# Designing a minibinder for a YdhG-like protein

The target is a YdhG-like domain-containing protein from Chloroflexota.

Target sequence: MTTPHQEFLSEFADDRKPLVEAVLYAVIEECPDLTETIKWNAPTFCDNSKDRMTIMLHKQDRVGLILHTGARPKEDKKAPPLYQDDTGLLEWNSNIRATLTFRDLTDFSSKRNLFKMAVKRWVEATKSL

Starting binder: MELSPEARRALRAAVRRLGAAGASQEAVHAYMLRMLNRGEIDEDTYDEVLIYIADPENLRRFV

Folding the sequences together gives this model.
Amino acid sequence: MTTPHQEFLSEFADDRKPLVEAVLYAVIEECPDLTETIKWNAPTFCDNSKDRMTIMLHKQDRVGLILHTGARPKEDKKAPPLYQDDTGLLEWNSNIRATLTFRDLTDFSSKRNLFKMAVKRWVEATKSL
Amino acid sequence: MELSPEARRALRAAVRRLGAAGASQEAVHAYMLRMLNRGEIDEDTYDEVLIYIADPENLRRFV
């Protein structure tokens, strides 16, 4: 019926709502096996009950999506990044966490195909974690 | 369980300010957001702490 992200969106009184919707719908369109939850009052996607992507809204002029491996996996700082990113969209914060940022719908639309590729690869790379 | 030194310092500061009884996930998150907005921590540290404390067991053991 109503998903956690649909419920969040119904109550989200923020000018960025269309952008958040576009990002969320693109993720589930590309990665339909992900499930939905809410963390820190922001939409989060889970794979097999492990958090993998979280919307970040604290900067009012953008929408961020953090690609991560959840609260449990320990980073091995000597290991390479989970995969070699050729989309150019990921800003790596560590070898197991990266951020994508969108200023508005025009920005997102220009990146949409690469974004879908990036999130699909994240799910594939973190499947066994 | 391993936080960067910066993230550990920031989380410790929040827990010290709030006290053990006051250091709920929500209260710690609010404190971290204030630190971020004041420039006391960077976005990477903020995000790292949020991901860490999303597991309430991590926060409980830290407190």

Every structure here is computed, and every binding outcome is inferred from those structures rather than measured.

## The binder's helices and loops

What do the binder mutations M1S, N37R and Y52F do together?

Prediction: Binding is improved, so this candidate becomes the parent sequence. Ser1 grazes target Pro73 instead of Arg72, position 37 still lacks a stable partner, and position 52 still brushes target Ala71. Binder Asp44 gains a hydrogen bond to target Asn93, but no single mutation can be credited.

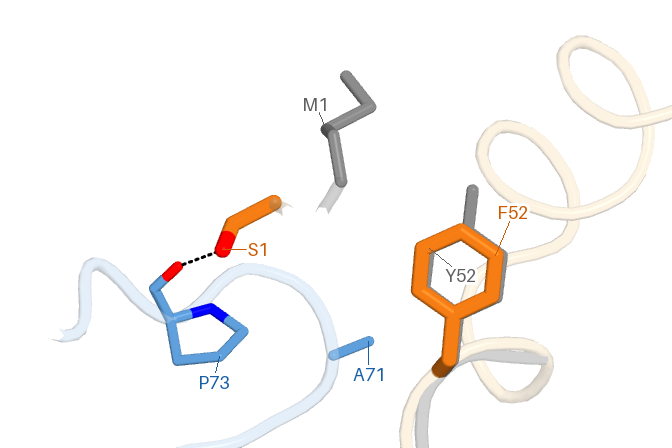
M1S and Y52F near target Ala71 and Pro73, with old side chains gray, new ones orange and target residues blue. Only one of the repeated predictions is pictured each time, with dashes for its possible hydrogen bonds; the text goes by what most predictions agree on, which may be fewer bonds.

How does a candidate with L33F, E48L and A54E fare?

Prediction: It shows reduced binding and is dropped. Phe33 and Leu48 turn glancing contacts with target His58 and Arg97 into packing. However, where Ala54 rests on target Trp40, Glu54 also reaches Lys39 and puts a negative charge near target Asp51. That repulsion may outweigh the gains.

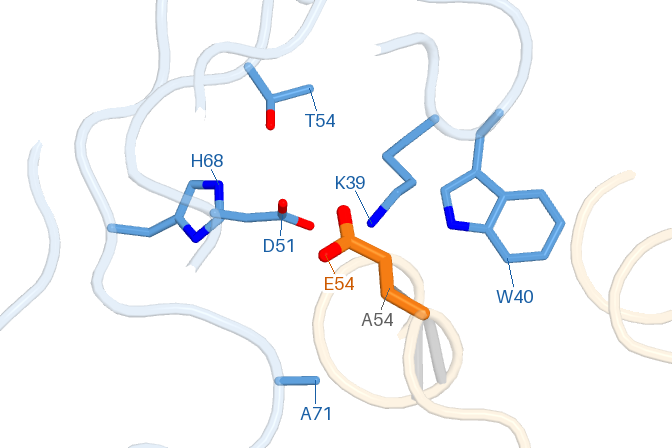
A54E with target Lys39, Trp40 and Asp51.

What follows from H29Y, E48D and D55S?

Prediction: Binding is greatly reduced, and the candidate cannot be placed reliably on the target. In the parent, His29 lies against target Trp40, Glu48 grazes Arg97 and Asp55 forms a salt bridge with Arg72. A bulkier ring or the removed charge could be responsible.

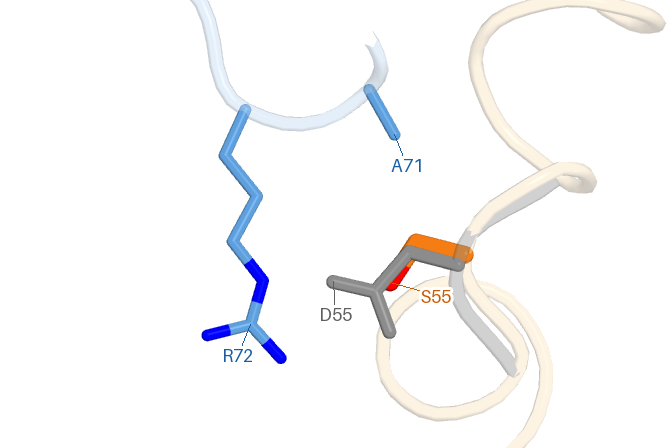
D55S overlaid on the parent's pose, near target Ala71 and Arg72.

What about L33F, F52M and N58K?

Prediction: Binding is again greatly reduced, with no trustworthy pose. The parent's Leu33 and Phe52 only brush the target, while Asn58 hydrogen-bonds to the backbone of target Ala71. A lysine there might be repelled by target Arg72, though the cause is unresolved.

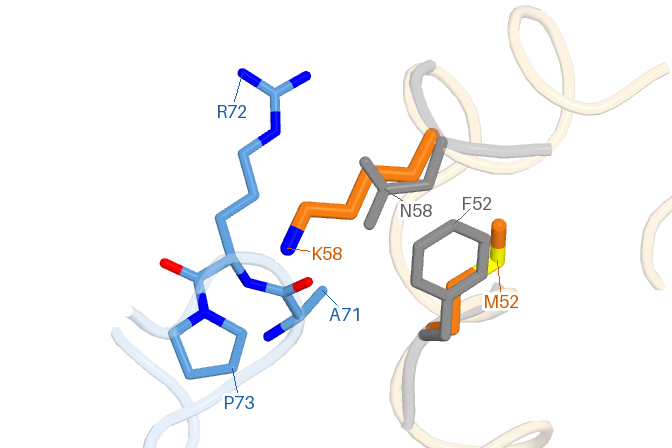
N58K and F52M overlaid on the parent's pose, near target Ala71, Arg72 and Pro73.

## Helix 3 and its neighbors

How do D47E, I51V and N58H affect binding?

Prediction: They reduce it, and the parent stays. Glu47 keeps its contact with target Ile66 and adds a salt bridge to Arg97, while Val51 still meets His68 and Gly70. His58 in the binder trades a hydrogen bond to target Ala71 for packing. Binder Leu50 loses its backbone hydrogen bond to target Trp40 and Ala54 leaves that ring, suggesting a poorer seat for helix 3.

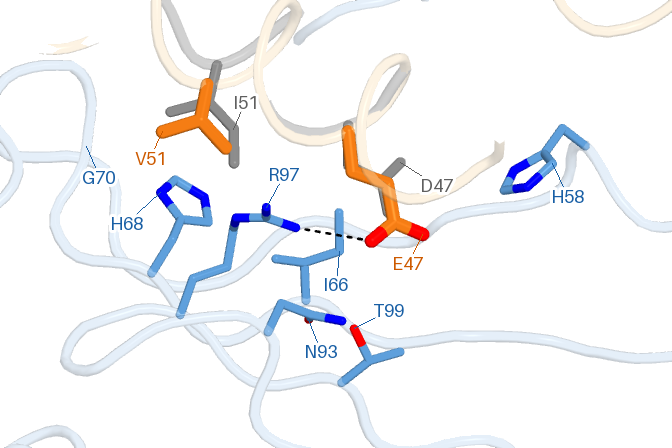
D47E and I51V with target Ile66, His68, Gly70 and Arg97.

What happens with E26N, D47I and R60A?

Prediction: Binding is improved, and all three carry forward. Previously unpartnered position 26, on helix 2, now hydrogen-bonds to the backbone of target Asn41, and binder Gln25 and His29 bond to that of Trp40. Ile47 replaces a charge against target Ile66 with a plausibly better hydrophobic match. Position 60 stays out of contact. These gains seem to outweigh lost links to target Arg97 and Ala71.

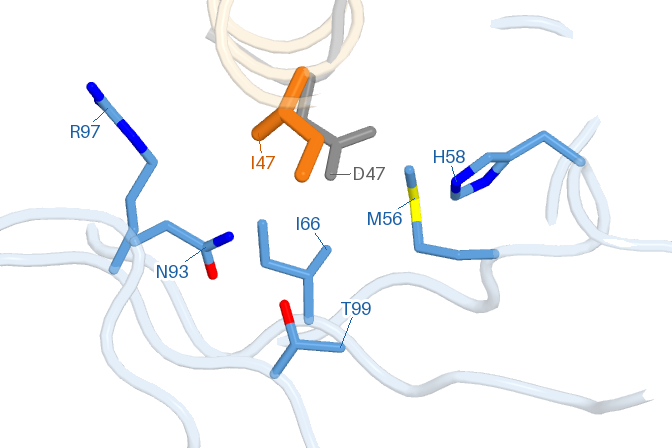
D47I with target Met56, Ile66 and Arg97.

What does A54G do alone?

Prediction: The candidate has improved binding and becomes the parent sequence. Ala54 packs against target Lys39, whereas Gly54 hydrogen-bonds to it through the backbone. Glycine usually destabilizes helices, but removing the methyl group probably allows a closer approach. The salt bridge from binder Asp55 to target Arg72 disappears, yet the candidate still comes out ahead.

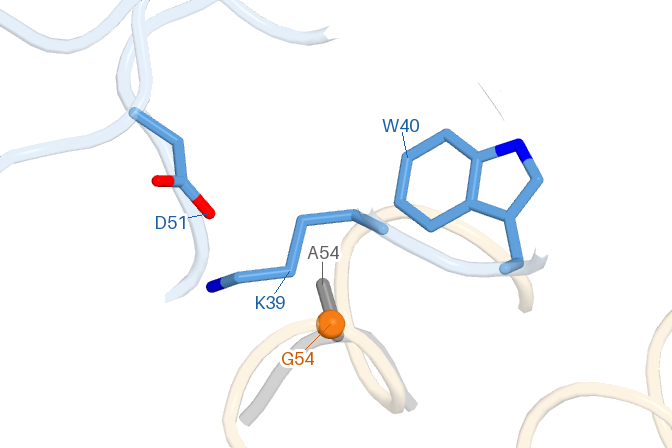
A54G with target Lys39, Trp40 and Asp51.

## Around target Trp40 and His58

What is the effect of L50F, on helix 3?

Prediction: Binding is greatly reduced, so Leu50 stays. Leucine packs against target Trp40, and phenylalanine adds Thr54, Met56 and a backbone hydrogen bond to Trp40. But binder Gln25 loses its hold on Trp40, and Asn26 its bond to the backbone of target Asn41. The larger ring seems to gain contacts by displacing helix 2.

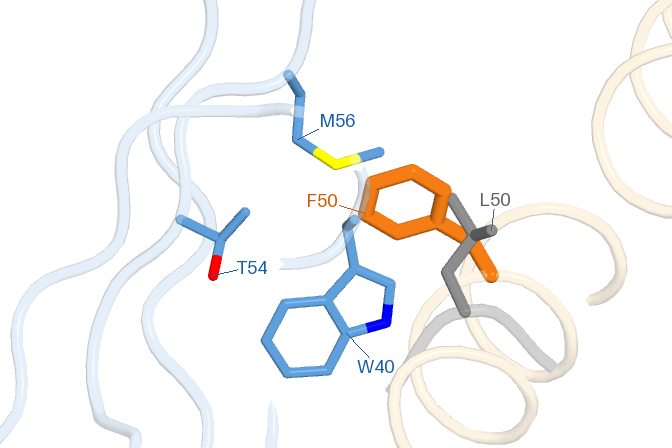
L50F with target Trp40, Thr54 and Met56.

How do E48A, L50I and N58Q compare with the parent?

Prediction: Reduced binding rules them out. Ala48 gives up a faint contact with target Arg97, Ile50 reaches Met56 as well as Trp40, and Gln58 restores the hydrogen bond to Ala71. Salt bridges to target Arg72 also form. These contacts do not explain the decline.

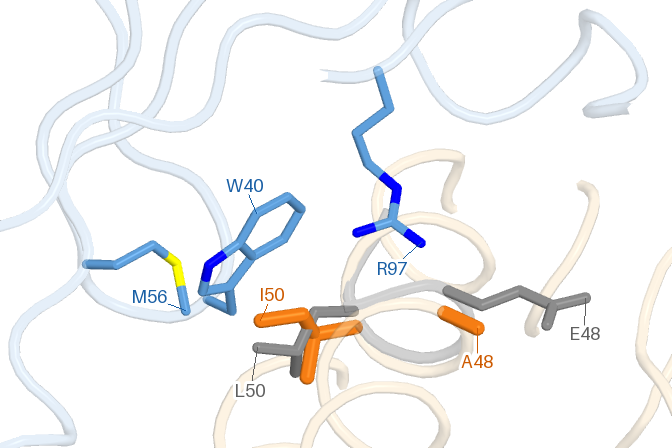
L50I and E48A with target Trp40, Met56 and Arg97.

What comes of E2Q and L33I?

Prediction: Binding is essentially unchanged, and neither is kept. Gln2 grazes target Lys74 as glutamate does. Ile33 loses leucine's packing against target His58, suggesting that this contact contributes little.

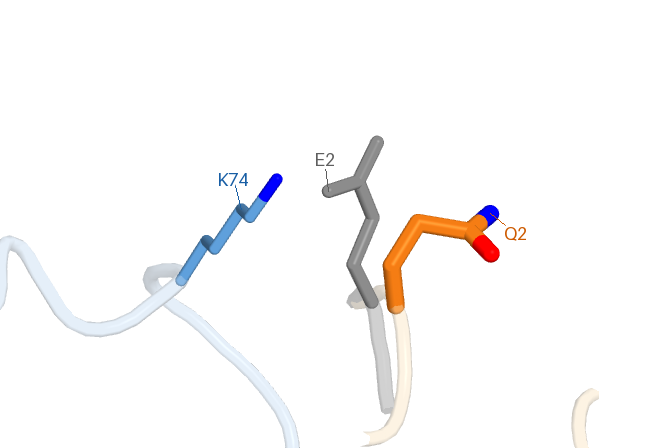
E2Q beside target Lys74.

And R37H, on helix 2?

Prediction: This also leaves binding about unchanged, so Arg37 remains. Arginine only skims target His58 and Gln60 here, while histidine hydrogen-bonds to the His58 backbone. The added bond brings no clear benefit, perhaps because it competes with water.

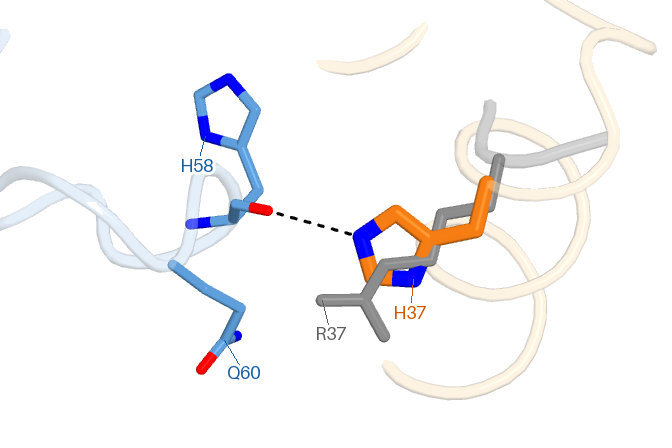
R37H with target His58 and Gln60.

How does Q25W fare, also on helix 2?

Prediction: Binding is greatly reduced. Gln25 both packs against target Trp40 and hydrogen-bonds to its backbone, but Trp25 keeps only the packing. Binder Asn26, His29 and Gly54 also lose their hydrogen bonds to target Asn41, Trp40 and Lys39. The bulky ring probably disrupts this network, and new salt bridges to target Arg72 do not compensate.

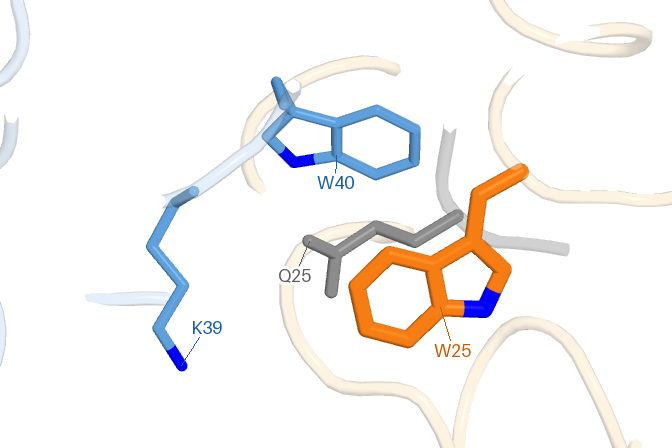
Q25W with target Lys39 and Trp40.

What does Y46N do on helix 3?

Prediction: It reduces binding, so Tyr46 is retained. Tyrosine lies against target Met56 and His58, while the short, polar asparagine hardly reaches Met56. The ring's broad surface appears to matter more than the contacts gained with target Asn93, Arg97 and Arg72.

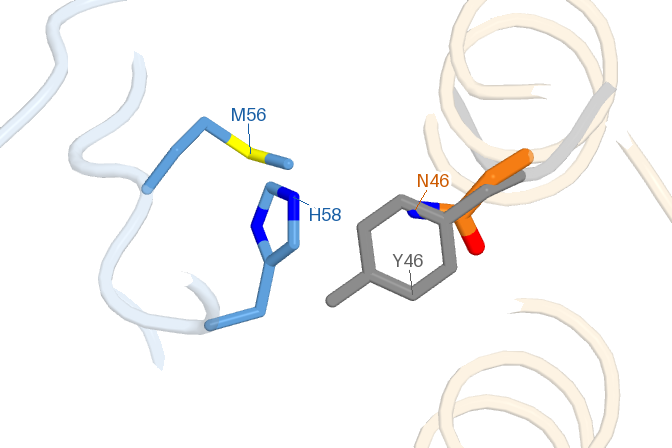
Y46N with target Met56 and His58.

What if L50F is paired with D55E?

Prediction: The pair gives greatly reduced binding. Glu55 lies more closely against target Ala71 than Asp55 does, and Phe50 again extends to Thr54 and Met56. Binder Gln25, Asn26 and His29 all lose their hydrogen bonds to the target backbone. Since L50F alone does similar damage, it is the likely cause.

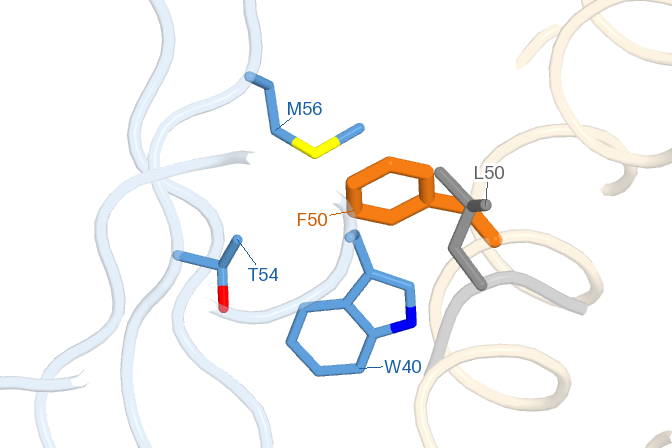
L50F with target Trp40, Thr54 and Met56.

## Positions in and around helices 2 and 3

What results from G22R in a loop and M32L on helix 2?

Prediction: Binding is improved, and this candidate becomes the parent sequence. Neither position contacts the target consistently, before or after. An effect on the binder's own fold is possible, but the contacts offer no explanation.

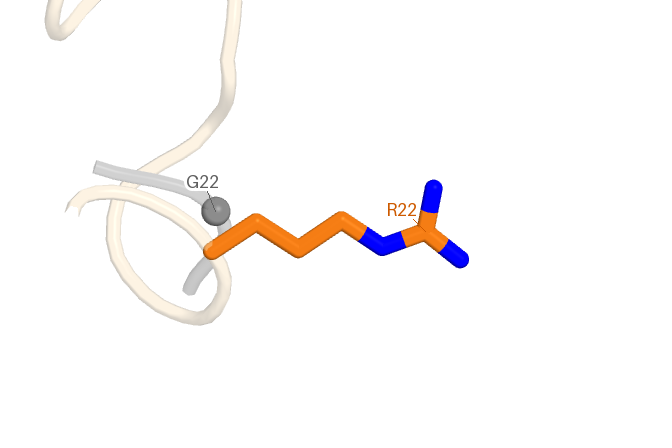
G22R, with no target residue close enough to draw.

How does a candidate with L36N and I51M do?

Prediction: Its binding is greatly reduced, and the parent stands. Asn36 abandons leucine's packing against target His58. Ile51 sits on target His68, Gly70 and Arg97, whereas Met51 leaves Gly70 and reaches Trp40 and Ile66. Binder Gln25 and Asn26 lose their bonds to the target backbone, suggesting another shift of helix 2, though either mutation could cause it.

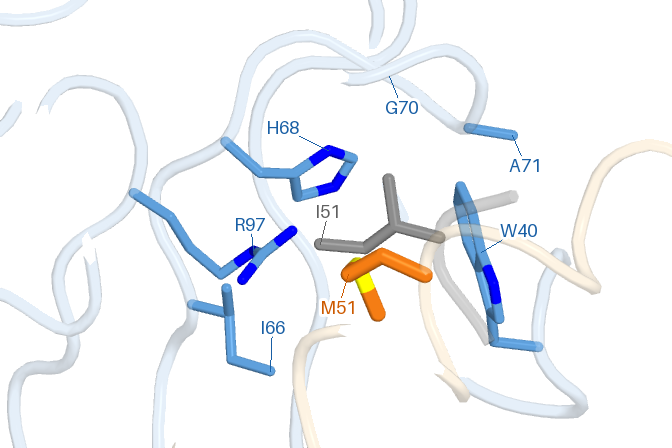
I51M with target Trp40, Ile66, His68, Gly70 and Arg97.

## What the target wants

The best design carries M1S, G22R, E26N, M32L, N37R, D47I, Y52F, A54G and R60A. Its predicted binding is greatly improved over the start, and its modelled interface is confident.

Final binder: SELSPEARRALRAAVRRLGAARASQNAVHAYLLRMLRRGEIDEDTYIEVLIFIGDPENLARFV

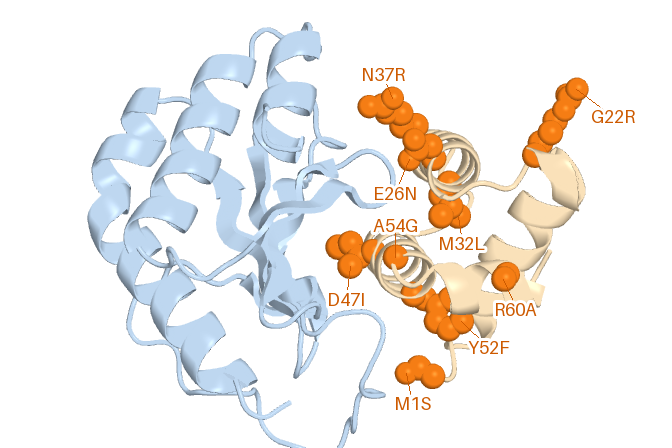
The final complex, with the target pale blue, the binder pale orange and mutated side chains as orange spheres.

The predictions favor a close fit to target Lys39, Trp40 and Asn41. On helix 2, binder Gln25, Asn26 and His29 supply polar side chains that hydrogen-bond to the target backbone. On helix 3, a medium-sized Leu50 packs against Trp40, and tiny Gly54 bonds to Lys39 through its backbone.

Beside this network, the predictions favor an aromatic binder Tyr46 against target Met56 and His58. The best design also keeps hydrophobic Leu36 on target His58, Ile47 on Ile66, and Ile51 on His68, Gly70 and Arg97, although none is tested alone. Its Glu43 forms a salt bridge with target Lys59.

The predictions disfavor large rings at binder positions 25 and 50, a short polar residue at 46, and probably an acid at 54. Extra packing or salt bridges to target Arg72 do not appear to repay the loss of backbone hydrogen bonds around Trp40.